# Fitting a nanobody to the strands of a cytoplasmic protein

The site on this target, a cytoplasmic protein, poses a mixed chemical problem. Its strands present hydrophobic side chains beside arginines, acidic residues and exposed backbone. A binder has to cover the greasy surface without stranding polar groups that give up their water. All structures and binding changes here are computed predictions, and none is confirmed by measurement.

Target: MDLDPVVTNPDAYRVIFENDRVRVLEYRDQPGHRTQPHQHPDSVMYTLSSFRRKLGVGGREVEVELQAGEARWLDAQEHYGENIGDSPTHTIFVELKEPAPGAAPGAAPAGGQPLGPSA

Starting nanobody: QVQLVETGGGLVQAGGSLRLSCATSSFTISALQVGWYRQAPGKERELVASIRFVGSTNYADSVKGRFTISRDNAKNTISLEMNSLKPDDTAVYYCNISMKGWVDFDNWGQGTQVTVSS

Numbering runs sequentially along each chain and follows no antibody scheme. Mutations are always in the binder, and each mutant is made from the incumbent, the best design so far. At the start, the binder's CDR1 loop lies by target G58 and R60, CDR2 reaches target Q39 and D42, and CDR3 meets target W73 and the hydrophobic strands.

## 1. S26D and T28L

Incorporating S26D and T28L is predicted to leave affinity about the same, so the incumbent stays. In CDR1, D26 only grazes target R60, as serine does, and forms no salt bridge. L28 keeps threonine's hydrogen bond to target G58, a link between backbones that needs no particular side chain.

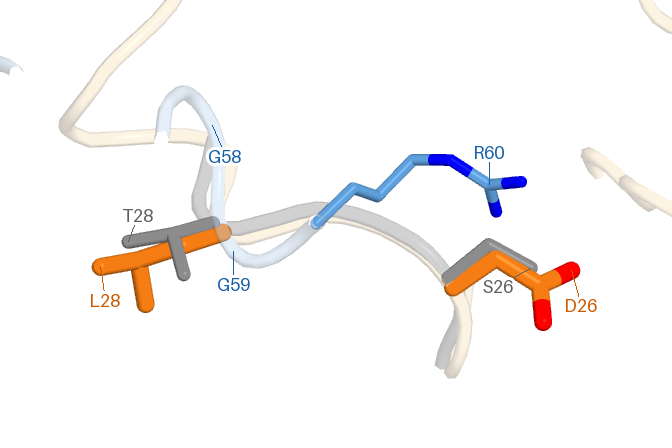
S26D and T28L near target G58, G59 and R60, with the old binder laid onto the new pose, old side chains gray, new ones orange and target residues blue. The close-ups each come from a single predicted structure, whose polar contacts are dashed; the description keeps to bonds found in a majority of the models.

## 2. F27M and L32F

Versus the incumbent, the mutant with F27M and L32F is predicted to bind better, and both mutations carry forward. M27 takes over phenylalanine's contact with target R60. F32 reaches target V57 as well as the G58 that leucine touches, and binder T28 settles against G58. A flat ring plausibly suits backbone left open by a glycine, though either mutation could supply the gain.

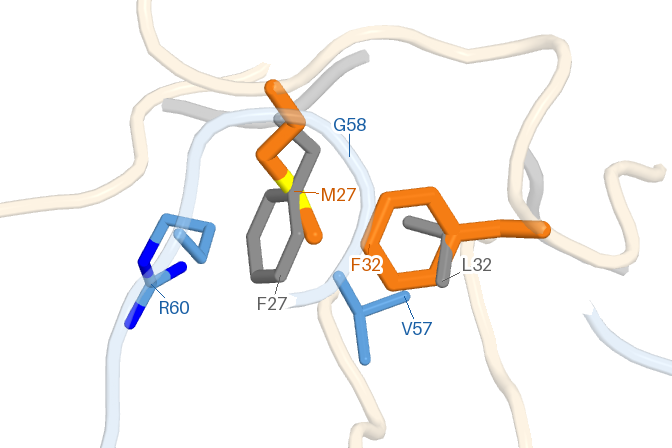
F27M and L32F with target V57, G58 and R60.

## 3. F32L and M99I

The predicted effect of F32L and M99I is that binding gets weaker. Leucine at 32 keeps target G58 but gives up V57. In CDR3, I99 also loses methionine's contact with V57, resting against target D75 and Q77. Uncovering that valine from both sides may explain the decline.

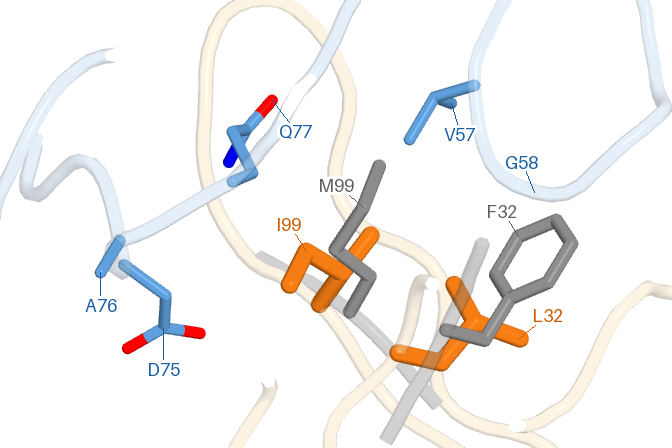
F32L and M99I with target V57, G58, D75 and Q77.

## 4. M27Q and A31V

In the model, M27Q and A31V render the binder much less sticky toward the target. Polar Q27 only skims target R60, where methionine lies snugly. V31 presses on target V57 and G58, which alanine hardly reaches, but binder F32 loses G58. The larger residue at 31 may be crowding its neighbour.

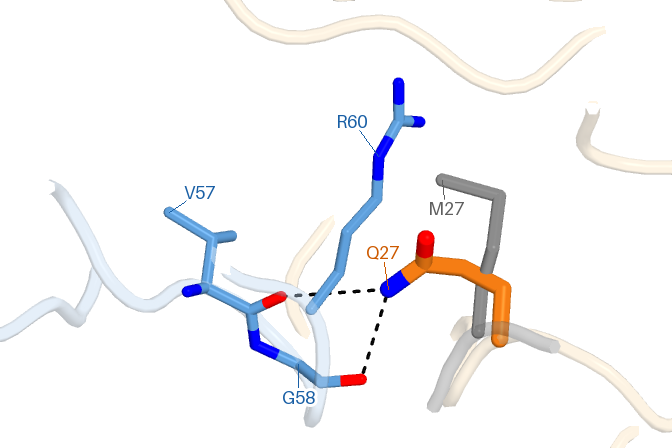
M27Q beside target V57, G58 and R60.

## 5. F53W and M99Q

Incorporating F53W and M99Q is not expected to alter affinity appreciably, and neither is kept. In CDR2, W53 retains phenylalanine's contacts with target Q39, A76 and Q77 but misses E78, so the bigger ring covers nothing new. Q99 keeps Q77 and drops target V57, suggesting that position 99 need not touch that valine.

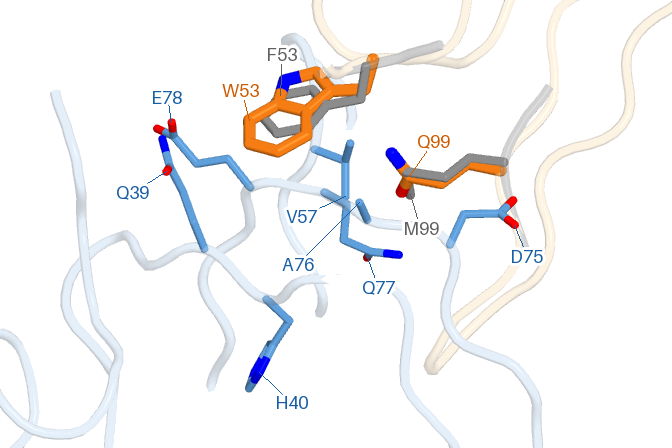
F53W and M99Q with target Q39, V57, A76, Q77 and E78.

## 6. W102T and F105I

Versus the incumbent, the mutant with W102T and F105I is predicted to bind far worse, and it has no reliable placement on the target. In the incumbent, W102 fills a largely hydrophobic pocket of target M45, F51, R53, L55, T89, T91 and F93, while F105 covers target V57 and V62. Shrinking both CDR3 rings at once probably removes too much nonpolar contact.

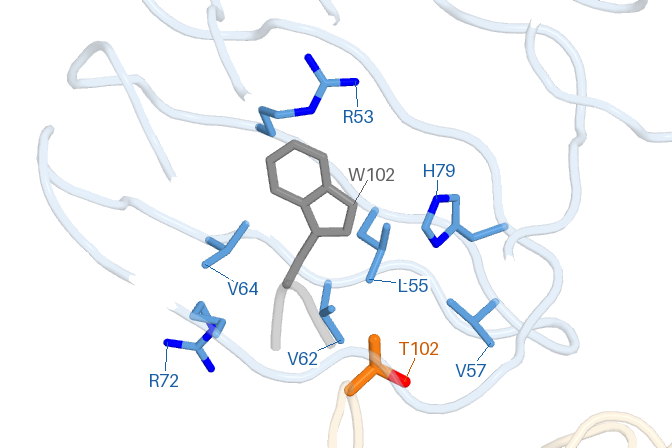
W102T laid onto the earlier design's pose, among target R53, L55, V64 and R72.

## 7. K100Q and F105P

The predicted effect of K100Q and F105P is that binding gets much weaker, with no trustworthy complex to inspect. The incumbent's K100 lies against target W73, and its backbone hydrogen-bonds to target D75 and Q77. Glutamine could in principle keep those bonds. Proline, however, removes the aromatic ring at 105 and constrains the backbone, which might distort CDR3.

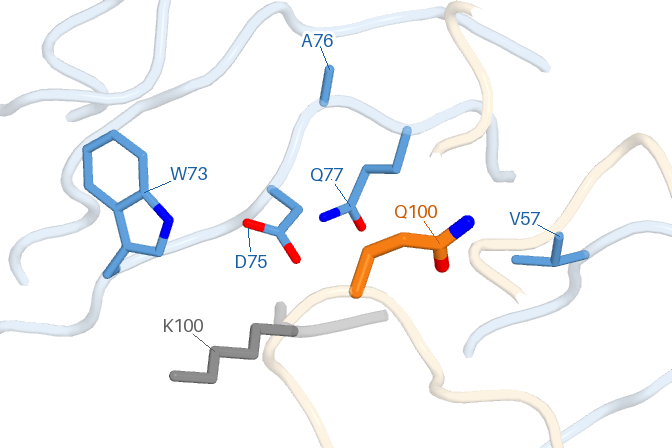
K100Q near target W73, D75 and Q77.

## 8. F32S and K100Y

F32S and K100Y are computed to make the binder far less sticky, and its position becomes uncertain. Serine cannot replace the F32 ring over target V57 and G58, while tyrosine puts a rigid ring where flexible lysine lies along target W73. Either could be responsible.

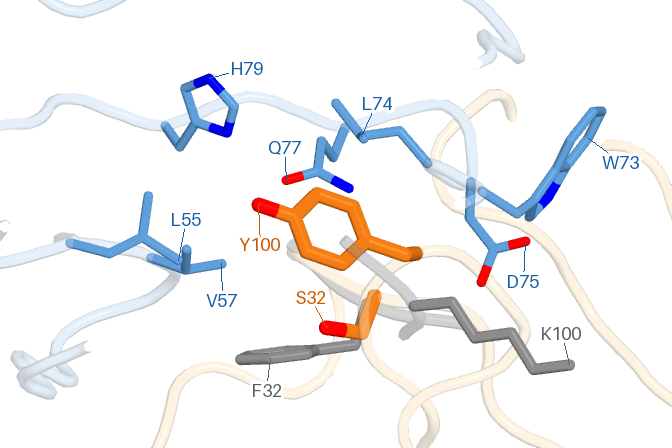
F32S and K100Y laid onto the earlier design's pose, near target V57, W73, D75 and Q77.

## 9. T28L and R52L

Incorporating T28L and R52L should leave predicted affinity roughly unchanged, so the incumbent stands. L28 reproduces threonine's contacts with target G58. In CDR2, L52 gives up arginine's salt bridge to target D42 and just brushes target A100. That bridge seems to be worth little, perhaps because water competes well for both charges.

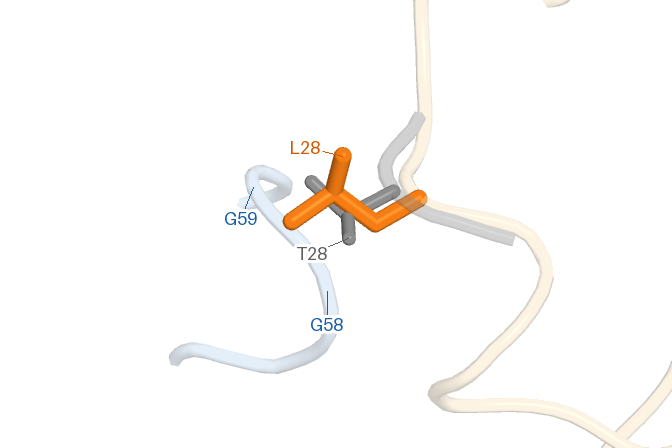
T28L beside target G58 and G59.

## 10. M27F and K100N

Versus the incumbent, the mutant with M27F and K100N is predicted to bind far worse. F27 still meets target R60. N100 keeps backbone bonds to target D75 and Q77 but loses lysine's contact with W73, and the whole binder shifts. Binder G101 loses its backbone bond to W73, F32 leaves target G58, and W102 trades target F51 for V64. Short, polar asparagine may hold this stretch poorly, although the reversion at 27 could contribute.

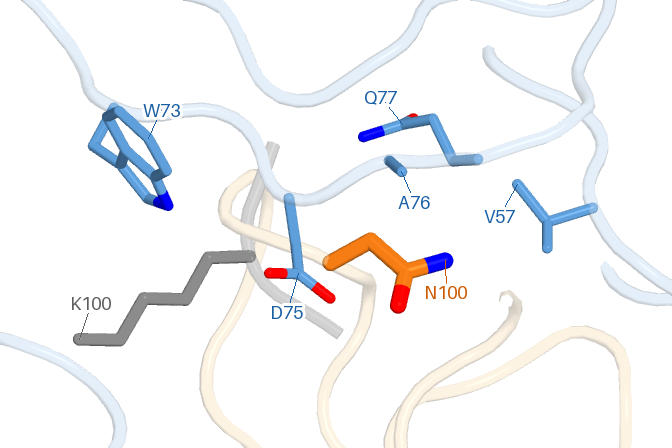
K100N with target W73, D75 and Q77.

## 11. T28H and K100L

The expected effect of T28H and K100L is that binding gets neither stronger nor weaker, and neither carries forward. H28 preserves threonine's contacts with target G58. L100 keeps lysine's backbone bonds and its contact with target W73, and also leans on D75. Position 100 therefore appears to need an aliphatic chain more than a positive charge.

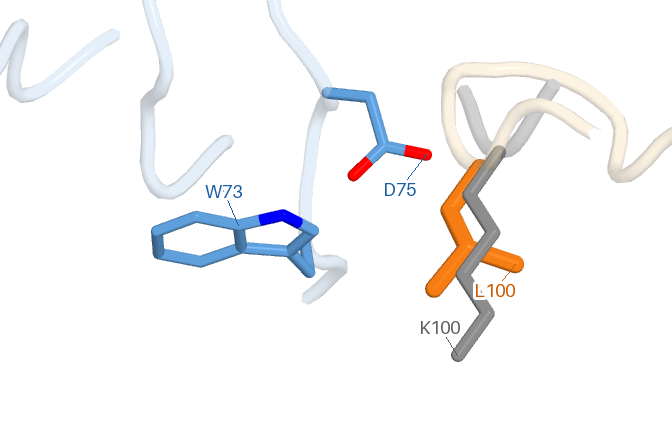
K100L against target W73 and D75.

## 12. F32Y and W102V

In the model, F32Y and W102V leave the binder much less sticky, with no dependable docking position. Tyrosine adds a hydroxyl to the ring that covers target V57 and G58, and burying it could be costly. Valine may be too short to fill tryptophan's place by target M45 and L55. The two effects cannot be separated.

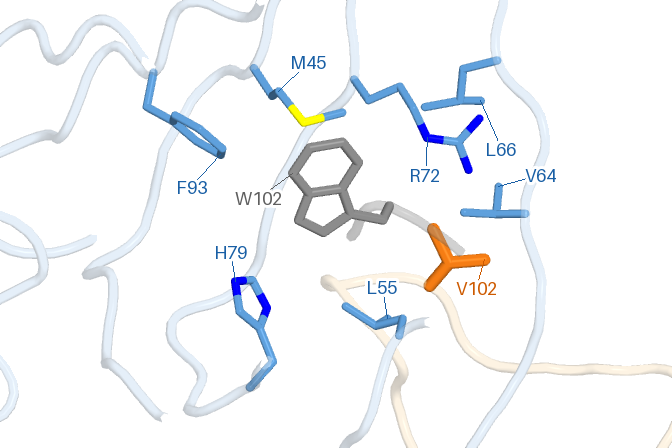
W102V laid onto the earlier design's pose, among target M45, L55 and F93.

## 13. M27S and A31I

Incorporating M27S and A31I is predicted to reduce affinity sharply. S27 loses methionine's contact with target R60, while I31 leans on target V57 and G58. Binder T28 loses its backbone bond to G58, and binder G101 and D104 both let go of target R72. As in mutant 4, a polar residue at 27 with more bulk at 31 seems to unsettle the fit.

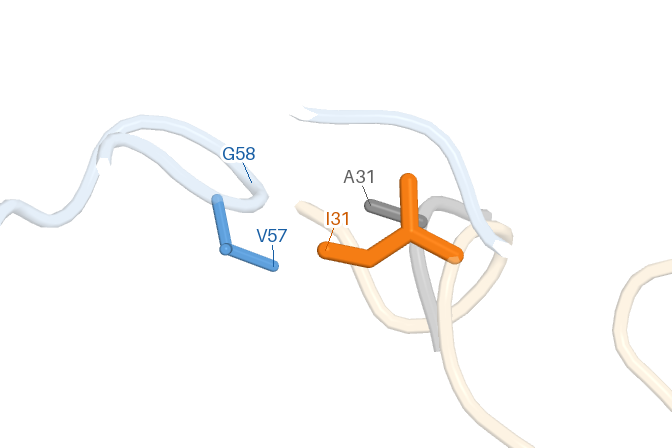
A31I beside target V57 and G58.

## 14. S26D and M99L

Versus the incumbent, the mutant with S26D and M99L is predicted to bind better, and it takes over with both mutations. D26, like serine, only grazes target R60. L99 exchanges target V57 for D75 and keeps Q77. S26D brings no gain in mutant 1, which hints at leucine without isolating it. I99 touches the same residues in mutant 3, so contacts alone do not explain the improvement.

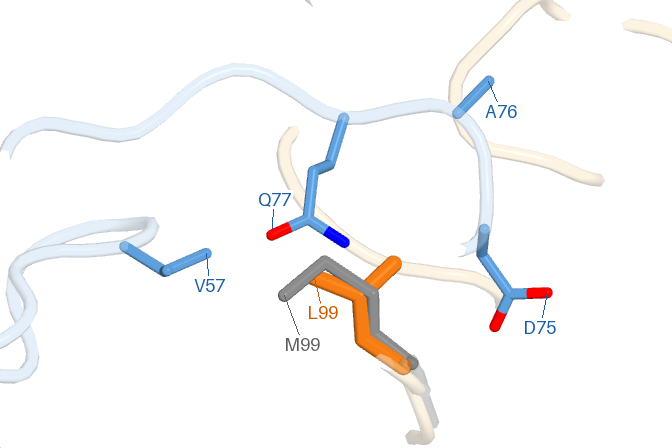
M99L with target V57, D75, A76 and Q77.

## 15. L99E and F105M

The predicted effect of L99E and F105M is that binding gets much weaker. E99 keeps target Q77 but loses D75, whose like charge may repel it. M105 abandons target V57 and V62, which phenylalanine covers, and hardly reaches R60. Elsewhere in CDR3, W102 moves from target T89 toward L66, and D104 loses its salt bridge to target R72.

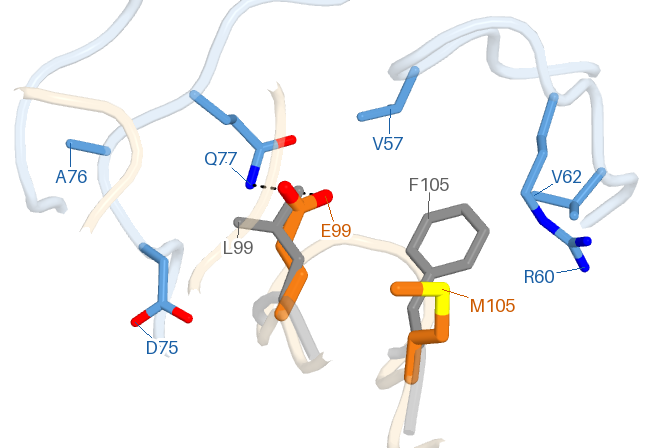
L99E and F105M near target V57, R60, V62, D75 and Q77.

## 16. D26E and W102I

D26E and W102I are computed to make the binder about as sticky as before, so the incumbent stays. E26 remains marginal to target R60. I102 keeps only target M45 and L55 from tryptophan's pocket and gains a backbone bond to target R72, while binder D104 loses its bridge to R72. The contacts do not fully explain this tolerance, but it suggests that the partner mutations matter in mutants 6 and 12.

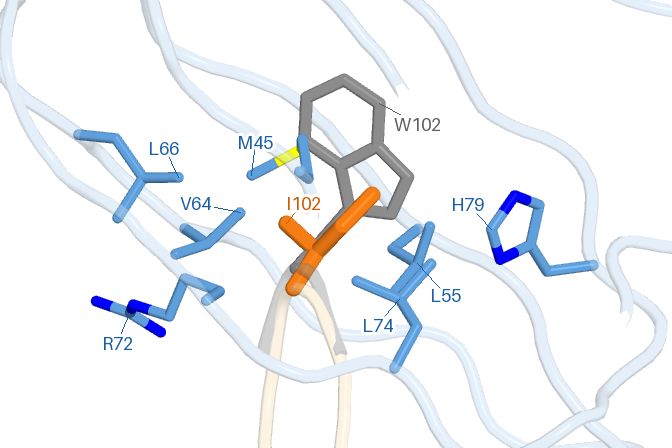
W102I among target M45, L55 and R72.

## 17. A31W and F53D

Incorporating A31W and F53D is predicted to reduce affinity. D53 makes no lasting contact, vacating target Q39, A76, Q77 and E78. W31, far larger than alanine, reaches that same patch from CDR1, but binder F32 loses target G58. The substitute ring may compensate only partly, and an aspartate is a poor chemical match for E78.

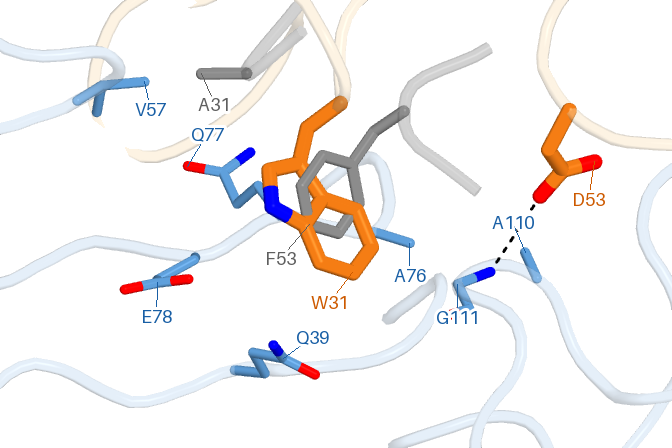
A31W and F53D near target Q39, A76, Q77 and E78.

## 18. A31L and G101Y

Versus the incumbent, the mutant with A31L and G101Y is predicted to bind far worse, and no credible complex emerges. The incumbent's G101 hydrogen-bonds through its backbone to target R72 and W73, a close approach that may leave no room for tyrosine. Leucine also adds bulk where alanine sits lightly by target V57 and G58.

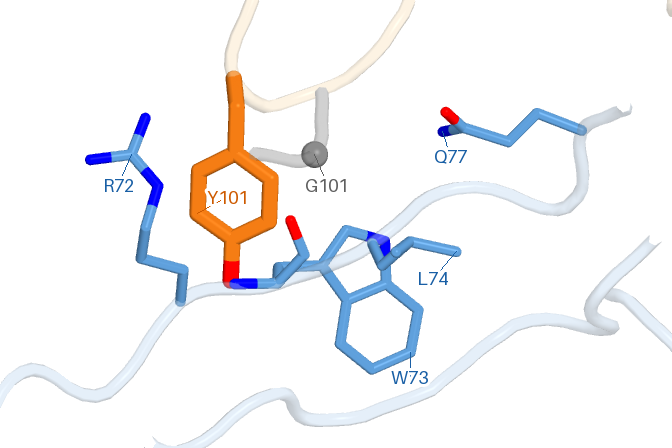
G101Y laid onto the earlier design's pose, near target R72, W73 and L74.

## What this target wants

The best design is mutant 14, which carries S26D, F27M, L32F and M99L and is predicted to bind far better than the start, with a confidently modelled interface.

Final nanobody: QVQLVETGGGLVQAGGSLRLSCATSDMTISAFQVGWYRQAPGKERELVASIRFVGSTNYADSVKGRFTISRDNAKNTISLEMNSLKPDDTAVYYCNISLKGWVDFDNWGQGTQVTVSS

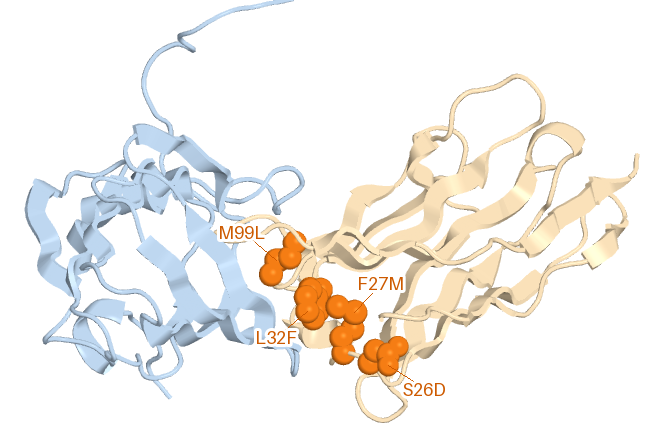
The whole final complex, with the target pale blue, the binder pale orange and side chains that differ from the start as orange spheres.

Every mutant changes two positions, so these preferences are inferences. The predictions favor a CDR3 whose backbone pairs with target W73 and D75, with leucine at binder position 99, lysine or leucine at 100 and glycine at 101. They favor a sizeable hydrophobe at 102, tryptophan or isoleucine, against target M45 and L55, and phenylalanine at 105 over target V57 and V62.

In the other loops, they favor methionine at 27 against target R60, a small alanine at 31, phenylalanine at 32 over target V57 and G58, and an aromatic ring at 53 by target Q39 and Q77. Binder positions 26 and 28 are permissive, and the salt bridges from binder R52 and D104 each appear dispensable.

The predictions disfavor polar residues at 27, extra bulk at 31 or 101, acids at 53 or 99, short polar residues at 100 or 102, and replacing phenylalanine at 32 or 105. Overall, they reward fitted nonpolar side chains around intact backbone hydrogen bonds more than charge pairing.